# A Nanobody Against the Strands and Loops of an ASCH Domain

An asparagine on a β-strand distinguished this site on an ASCH domain-containing protein from Eubacteriales. Its backbone paired with that of the starting nanobody, much as neighboring strands pair in a sheet. All structures and binding outcomes described here were computed, and none came from experiment.

Target sequence: MLHEMRLKPDPFEGIEAGKKKIEFRLWDEKRRLIKPGDKILFTNTDTGQNILTYVVDIHKADSFVQLKEVLVKKNLIEENDFEPSTMLKYYSSEEEKEYGVVGVEIALLSD

Starting nanobody: QVQLVESGGGLVQPGRSLRLSCAASGYTLRKYLTAWYRQAPGKQRELVASIFIASLIEYADSVKGRFTISRDNGKNTVYLQMNSLKPEDTAVYYCNVGTGYYWGQGTQVTVSS

A model of the two together, with the target as the first chain:
């Protein structure tokens, strides 16, 4: 299945460079459709450029704080790679509690 | 300035072929999902075909087996080869780059006896 998602330039460039391997979102109705082996087409919100990725795994938690703890224990990110409070720019605490959260583990697909 | 130039439309009889071209300047098309859409009078714009990489090429069911999308990276151009044209293929065809970000002005295709 193909999913479409938008990214601001900095995280988009992180995927392009192979440095960003986890995409953080609410575990909302749209994200609950994403499964390992699916594809995600990301669009850069500034340029319209695209990157194609495949889903390596889905990591769920009740909060971004808990998700970070899980991913650090799995050696998928380092402690300084993600600050959960930055997600408040995009999601309210009420939404986080209502939906839970997800780290979508991705790998770049290219020619 | 970034521009898309569509060409290759026209009036043809049923059963004939046309090849549409979308040449881009200011974009490297390989970095973008590129698509052809069409819009007939009184209808919504619909996806005809899209291409990003070899493993991500899609066609509308109504055109499968008749239309082929391709890209020439050296010419920075996307093509739509339209074979076995039918009256219901009559529409304005639009090139789209970046999943809705950039649109050409469209080229008319009319299939009529």
């Amino acid at each position: 299945m193909l999913h479409e998602m938008r990214l601001k330039p900095d995280p988009f460039e992180g995927i392009e460079a192979g440095k960003k391997k986890i995409e953080f979102r609410l575990w909302d109705e749209k994200r609950r459709l994403i499964k390992p082996g699916d594809k995600i087409l990301f669009t850069n919100t500034d340029t319209g450029q695209n990157i194609l990725t495949y889903v390596v795994d889905i990591h769920k938690a009740d909060s971004f704080v808990q998700l970070k703890e899980v991913l650090v224990k799995k050696n998928l990110i380092e402690e300084n790679d993600f600050e959960p409070s930055t997600m408040l720019k995009y999601y309210s605490s009420e939404e986080e509690k209502e939906y839970g959260v997800v780290g979508v583990e991705i790998a770049l697909l290219s020619d | 300035q970034v521009q898309l130039v569509e060409s290759g439309g026209g009036l043809v009889q049923p059963g004939r072929s046309l090849r549409l071209s979308c040449a881009a300047s200011g974009y490297t098309l390989r970095k973008y999902l590129t698509a052809w859409y069409r819009q007939a009078p009184g209808k919504q714009r619909e996806l005809v075909a899209s291409i990003f990489i070899a493993s991500l090429i899609e066609y509308a069911d109504s055109v499968k087996g008749r239309f082929t999308i391709s890209r020439d990276n050296g010419k920075n151009t996307v093509y739509l080869q339209m074979n076995s044209l039918k009256p219901e293929d009559t529409a304005v065809y639009y090139c789209n780059v970046g999943t809705g970000y950039y649109w050409g002005q469209g080229t008319q295709v009319t299939v009529s006896s």

Residues are numbered sequentially along each chain, not by an antibody scheme. In the nanobody's first binding loop, CDR1, Lys31 and Leu33 made backbone hydrogen bonds to that asparagine, target Asn50. CDR2 covered target Leu2, Leu41 and Leu52, while CDR3 lay against the target's threonine-rich turn. Each variant was built on and compared with the baseline, the best design so far.

## The threonine turn and the leucine patch

Glu58Met/Tyr101Phe was predicted to bind better and became the baseline. Binder Met58 rested against target Leu2, which the glutamate had only grazed. Binder Phe101 stayed on target Thr45, Thr47 and Gly48 but gave up the tyrosine's hydrogen bonds, including that to target Arg6. A better nonpolar match at position 58 may have outweighed this loss, although neither mutation was tested alone.

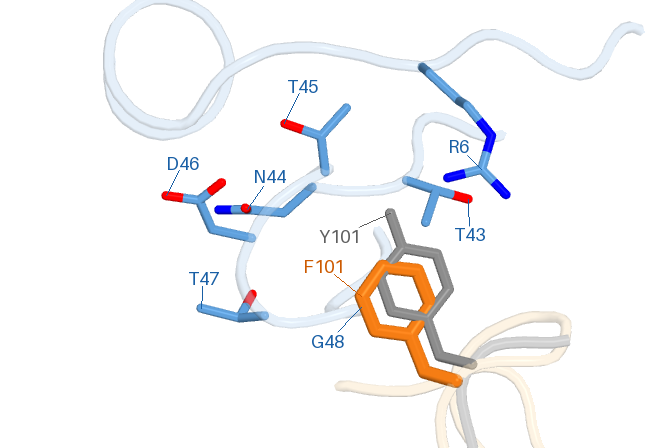
Tyr101Phe, with the old side chain gray, the new one orange, and target residues including Arg6, Thr45 and Thr47 blue. These views use one predicted model apiece and draw its polar contacts as dashes; the discussion ignores those that don't recur across predictions.

Ile53Arg/Ser55Gly/Leu56Phe ranked far lower. In the baseline, binder Ile53 and Leu56 both touched target Leu52, and the Ser55 backbone bonded to target Lys39. The variant could not be placed reliably, so any harm from the added charge, flexibility or bulk remained conjecture.

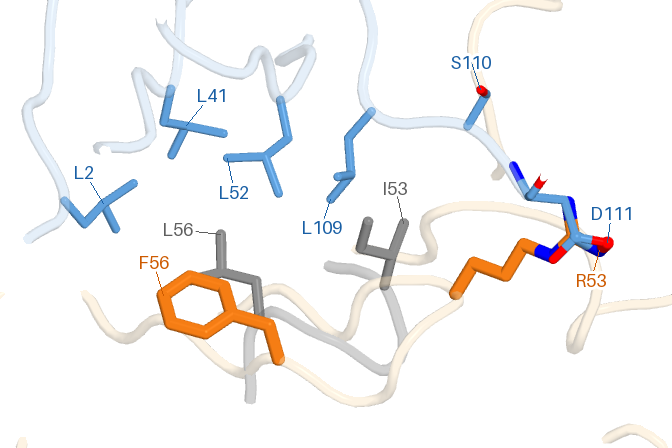
Ile53Arg and Leu56Phe near target Leu2, Leu52 and Asp111.

Ile53Ser/Thr99Val ranked higher, and both mutations were carried forward. The serine only brushed target Leu52 and Asp111, where isoleucine had packed, and the valine, like threonine, made only glancing contacts. Binder Phe101 gained target Thr43, while binder Phe52 lost target Leu41 and Ile51. These shifts did not clearly explain the gain.

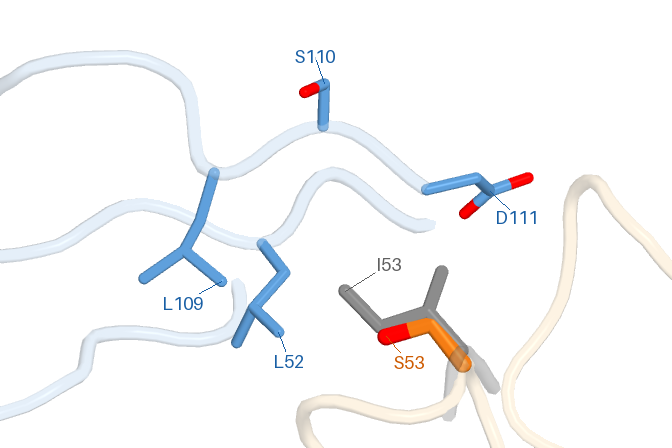
Ile53Ser beside target Leu52, Ser110 and Asp111.

## The Asn50 strand and its neighbors

Tyr32Asp/Leu33Phe was predicted to bind much worse. Binder Tyr32 had covered target Gly48 and Gln49, and Leu33 had met target Leu41. No dependable arrangement emerged for the variant. Glycine leaves a flat stretch of backbone that suits an aromatic ring, and aspartate was plausibly a poor replacement.

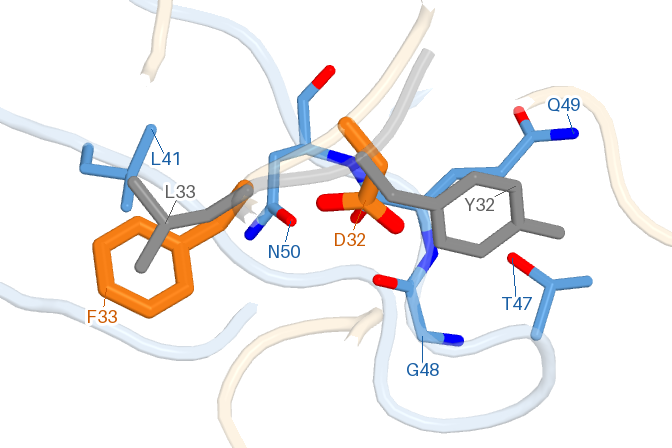
Tyr32Asp/Leu33Phe laid onto the baseline pose, with target Leu41, Gly48 and Gln49.

With Phe52Tyr/Ser55Trp/Phe101Ile, the design ranked lower. Binder Tyr52 added a hydrogen bond to the target's Asn50 backbone, and Trp55 exchanged the bond to target Lys39 for contacts with target Leu109 and Ser110. At the target's turn, however, binder Ile101 reached only Gly48, and binder Tyr102 lost its bond to Thr47. The CDR3 losses may have outweighed the CDR2 gains.

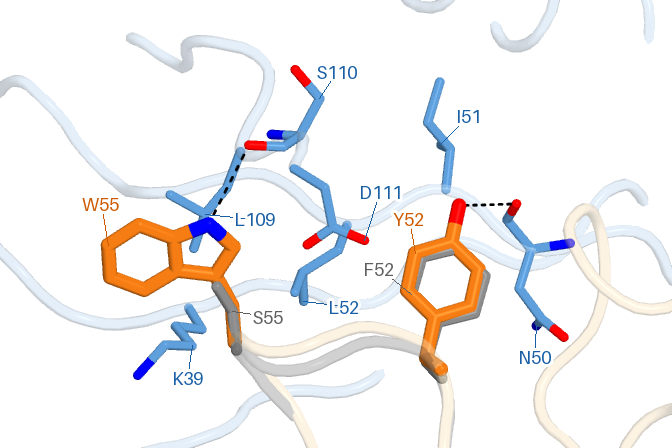
Phe52Tyr and Ser55Trp with target Lys39, Asn50, Leu52 and Leu109.

Ser55Gln/Leu56Glu fell far below the baseline in rank. Binder Glu56 formed a salt bridge with target Lys39 but abandoned target Leu2 and Leu41. Position 55 lost its backbone bond, and binder Met58 also left target Leu2. An ion pair apparently could not repay the cost of uncovering the leucine patch.

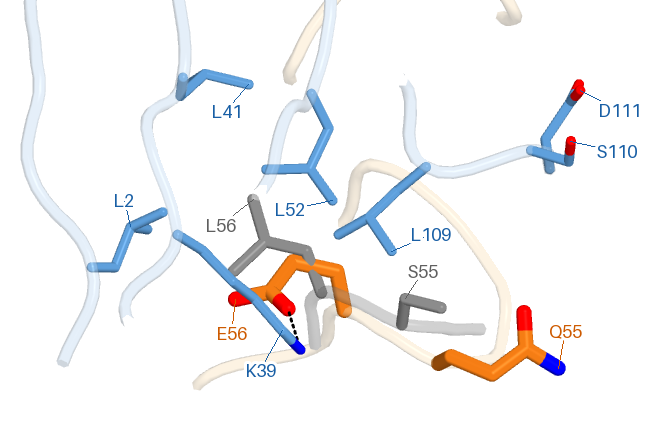
Ser55Gln/Leu56Glu among target Leu2, Lys39, Leu41 and Leu52.

Tyr32His/Phe52Leu/Gly98Met was predicted to bind far worse. The original rings had lain along the target strand from Gly48 to Leu52, and binder Gly98 had sat near target Thr43 and Asn50. Smaller side chains on the strand or crowding at position 98 could have been responsible, but the modelled complex was too uncertain to say.

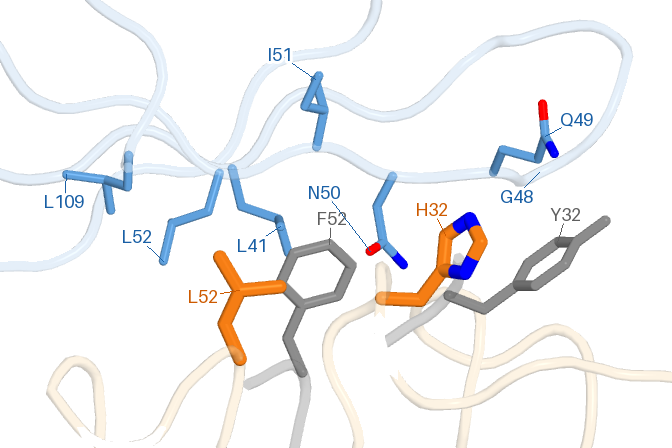
Phe52Leu and Tyr32His along target Gly48, Gln49, Asn50 and Leu52.

Leu33Thr/Ser55Tyr/Tyr102Lys ranked much lower. Binder Thr33 gained a hydrogen bond to target Asn50 but left target Leu41, while Tyr55 reached target Leu109. Binder Lys102 found no lasting partner in place of target Thr47, and Phe101 slipped off target Thr43 and Thr45. The new contacts seemingly did not offset the loosened turn.

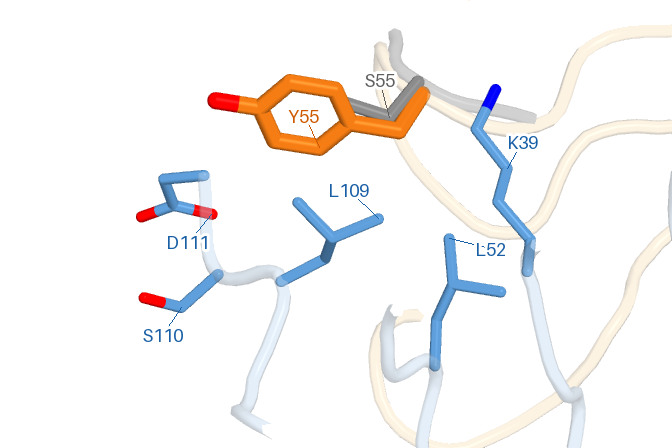
Ser55Tyr beside target Lys39 and Leu109.

Leu33Asn/Ser55Arg ranked about level with the baseline, which was retained. Binder Asn33, similar to leucine in shape, preserved the contacts with target Leu41 and Asn50. Binder Arg55 kept the bond to target Lys39 and added target Leu109 and Ser110. Either both mutations were nearly neutral or their effects cancelled.

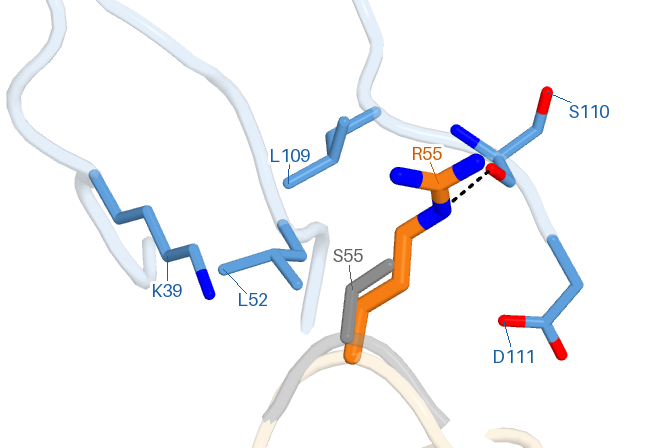
Ser55Arg with target Lys39, Leu109 and Ser110.

Lys31Asn/Val99Thr was predicted to bind worse. Binder Asn31 engaged target Gln49 and Asn50 as lysine had, and Thr99 skimmed the same surface as valine, so the contacts offered no explanation. A nonpolar preference at position 99 would fit both this result and the earlier gain with valine, but neither variant isolated it.

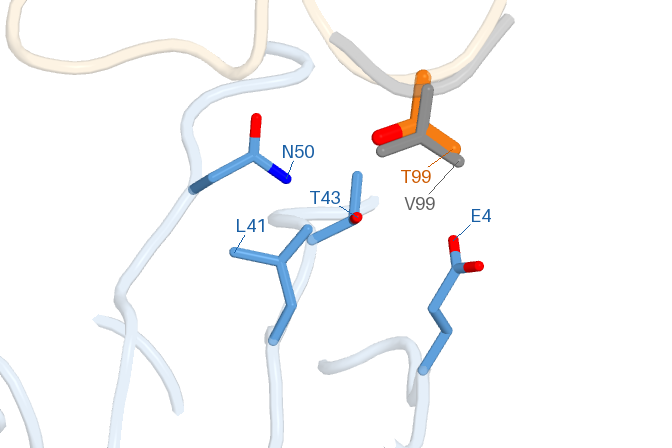
Val99Thr near target Glu4, Leu41, Thr43 and Asn50.

For Tyr32Ser/Leu33Ile, predicted binding was far worse. Binder Ser32 replaced the ring's packing with a hydrogen bond to the target's Gly48 backbone, while Ile33 kept leucine's contacts. Binder Tyr27 gained bonds nearby, but Leu56 lost target Leu41, Phe101 lost target Thr43, and Tyr102 lost target Thr47. Polar bonds appeared to be a poor substitute for aromatic cover.

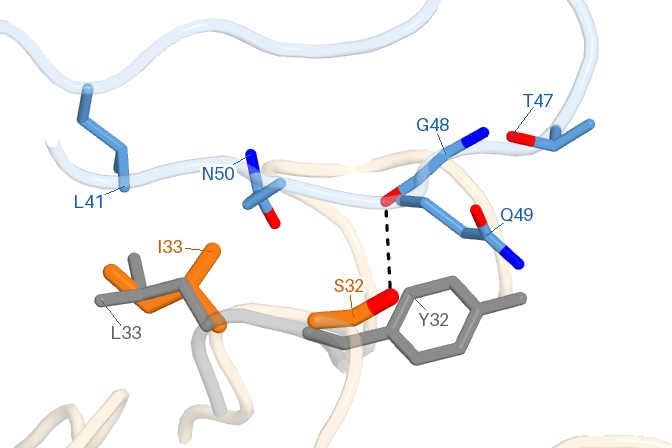
Tyr32Ser/Leu33Ile against target Leu41, Gly48 and Asn50.

## From the turn to the target's C-terminal tail

Gly98Asn/Phe101Tyr ranked far lower. Binder Gly98 had lain close to the target strands and Phe101 across the turn, but the variant had no trustworthy placement. Because tyrosine had fitted at position 101 in the starting design, crowding at position 98 was the likelier cause.

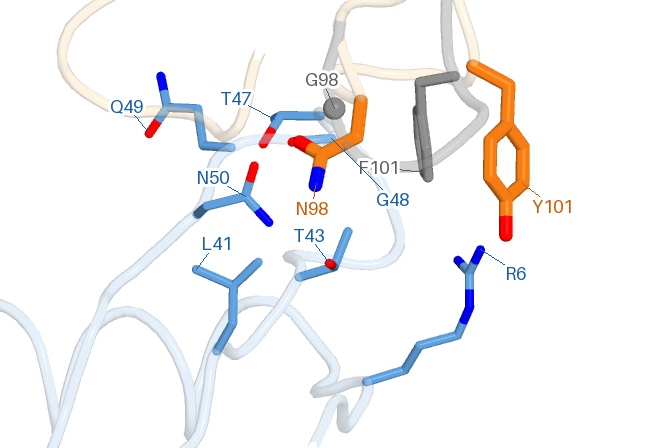
Gly98Asn/Phe101Tyr superimposed on the baseline pose, with target Arg6, Thr43 and Asn50.

Ser55Phe/Gly98Phe/Tyr102Leu was predicted to bind worse. Binder Phe55 added packing against target Leu109 and Ser110, but neither Phe98 nor Leu102 held a stable contact. Binder Phe101 also lost the target's threonines, suggesting again that contact with the tail could not replace contact with the turn.

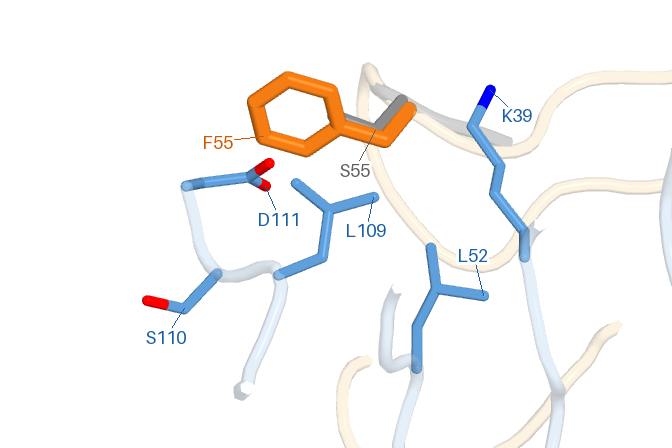
Ser55Phe beside target Lys39, Leu109 and Ser110.

Tyr32Phe/Phe52Lys/Tyr102Phe dropped steeply in rank. The mutations removed the binder's hydroxyls near target Gly48 and Thr47, and put a charge where a ring had met target Asn50 and Leu52. Without a credible model of the complex, these possible costs could not be separated.

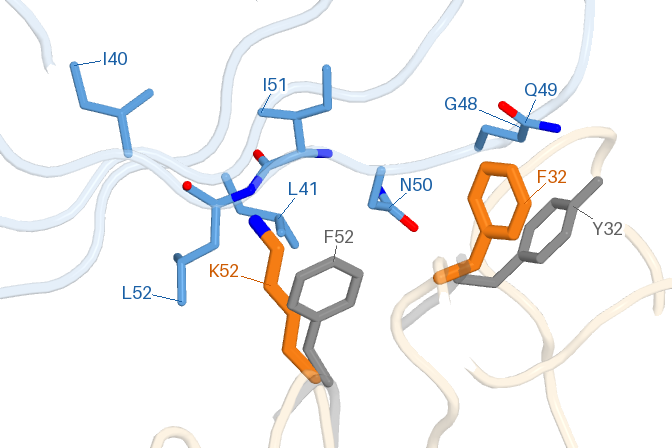
Phe52Lys and Tyr32Phe overlaid on the baseline pose, with target Gly48, Asn50 and Leu52.

Leu33Thr/Phe101Glu/Tyr102Trp was predicted to bind much worse. The replaced residues had held target Leu41 and the turn, and their successors could not be located with confidence. Glutamate probably suited the turn poorly, although threonine at position 33 had also accompanied an earlier large drop.

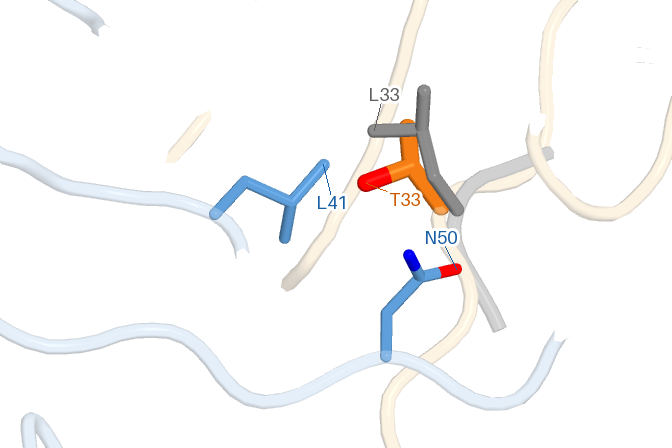
Leu33Thr placed on the baseline pose, near target Leu41 and Asn50.

Leu33Val/Phe52Tyr/Phe101Tyr ranked lower. Binder Val33 retained target Leu41, Tyr52 bonded to the target's Asn50 backbone, and Tyr101 bonded to target Arg6 and Thr45. The richer contacts did not account for the decline. Possibly the new hydroxyls gained less from these bonds than they lost on leaving water.

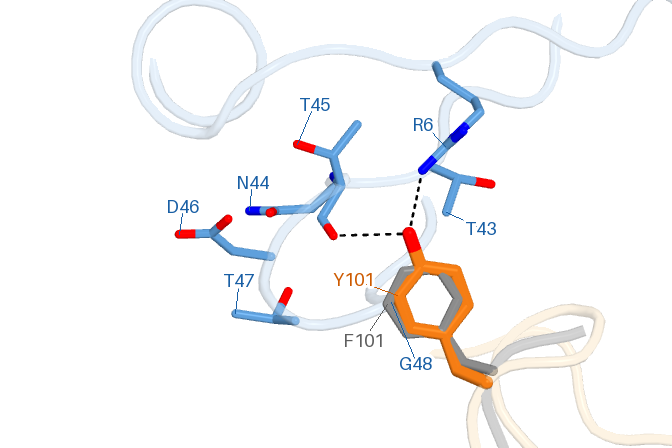
Phe101Tyr with target Arg6, Thr43, Thr45 and Thr47.

Thr28Asp/Ala54Arg/Ser55Gln was predicted to bind better and became the baseline. Unlike alanine, binder Arg54 lay against target Asp111 and made a backbone hydrogen bond to it, perhaps aided by their opposite charges. Binder Gln55 kept the bond to target Lys39 and added target Leu109, while position 28 remained out of steady contact. The gain plausibly arose at the tail, though no mutation could be credited alone.

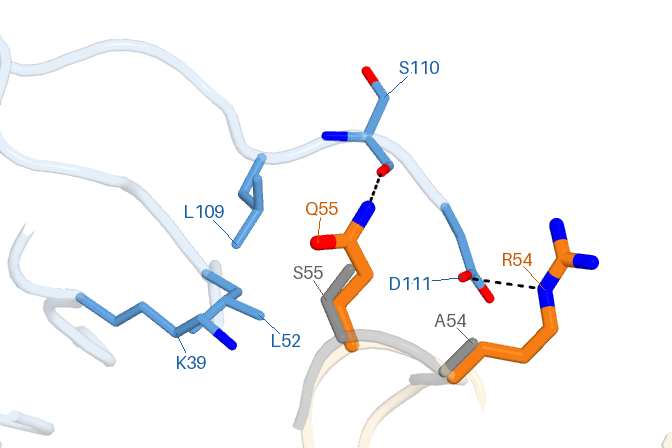
Ala54Arg and Ser55Gln with target Lys39, Leu109 and Asp111.

## The whole interface

The best design combined Thr28Asp/Ile53Ser/Ala54Arg/Ser55Gln/Glu58Met/Thr99Val/Tyr101Phe. It ranked far above the starting nanobody, and its interface was predicted with confidence.

Final nanobody: QVQLVESGGGLVQPGRSLRLSCAASGYDLRKYLTAWYRQAPGKQRELVASIFSRQLIMYADSVKGRFTISRDNGKNTVYLQMNSLKPEDTAVYYCNVGVGFYWGQGTQVTVSS

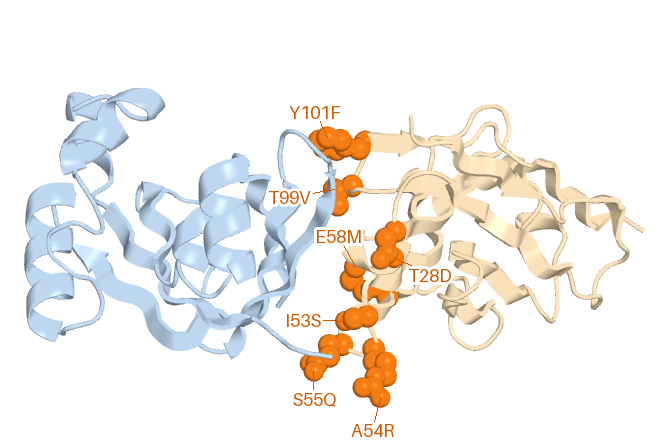
The final complex, with the target pale blue, the binder pale orange and side chains that differ from the start as orange spheres.

Along the target's Asn50 strand, the predictions favored backbone bonds from binder positions 31 and 33, flanked by the rings of Tyr32 and Phe52. Position 33 accepted leucine or the similarly shaped asparagine. The leucine patch was best served by the binder's nonpolar Leu56 and Met58, and the turn by its Phe101 and Tyr102, with Gly98 and Val99 nearby. Facing the tail, the favored combination was a small Ser53 with the long, polar Arg54 and Gln55.

The predictions disfavored variants with a charge at binder position 52, 56 or 101, a replacement for Tyr32 or Tyr102, a β-branched residue at 33, or a side chain at 98, although these mutations always came with others. Above all, they favored preserving the packing on the strand, patch and turn over trading it for extra hydrogen bonds.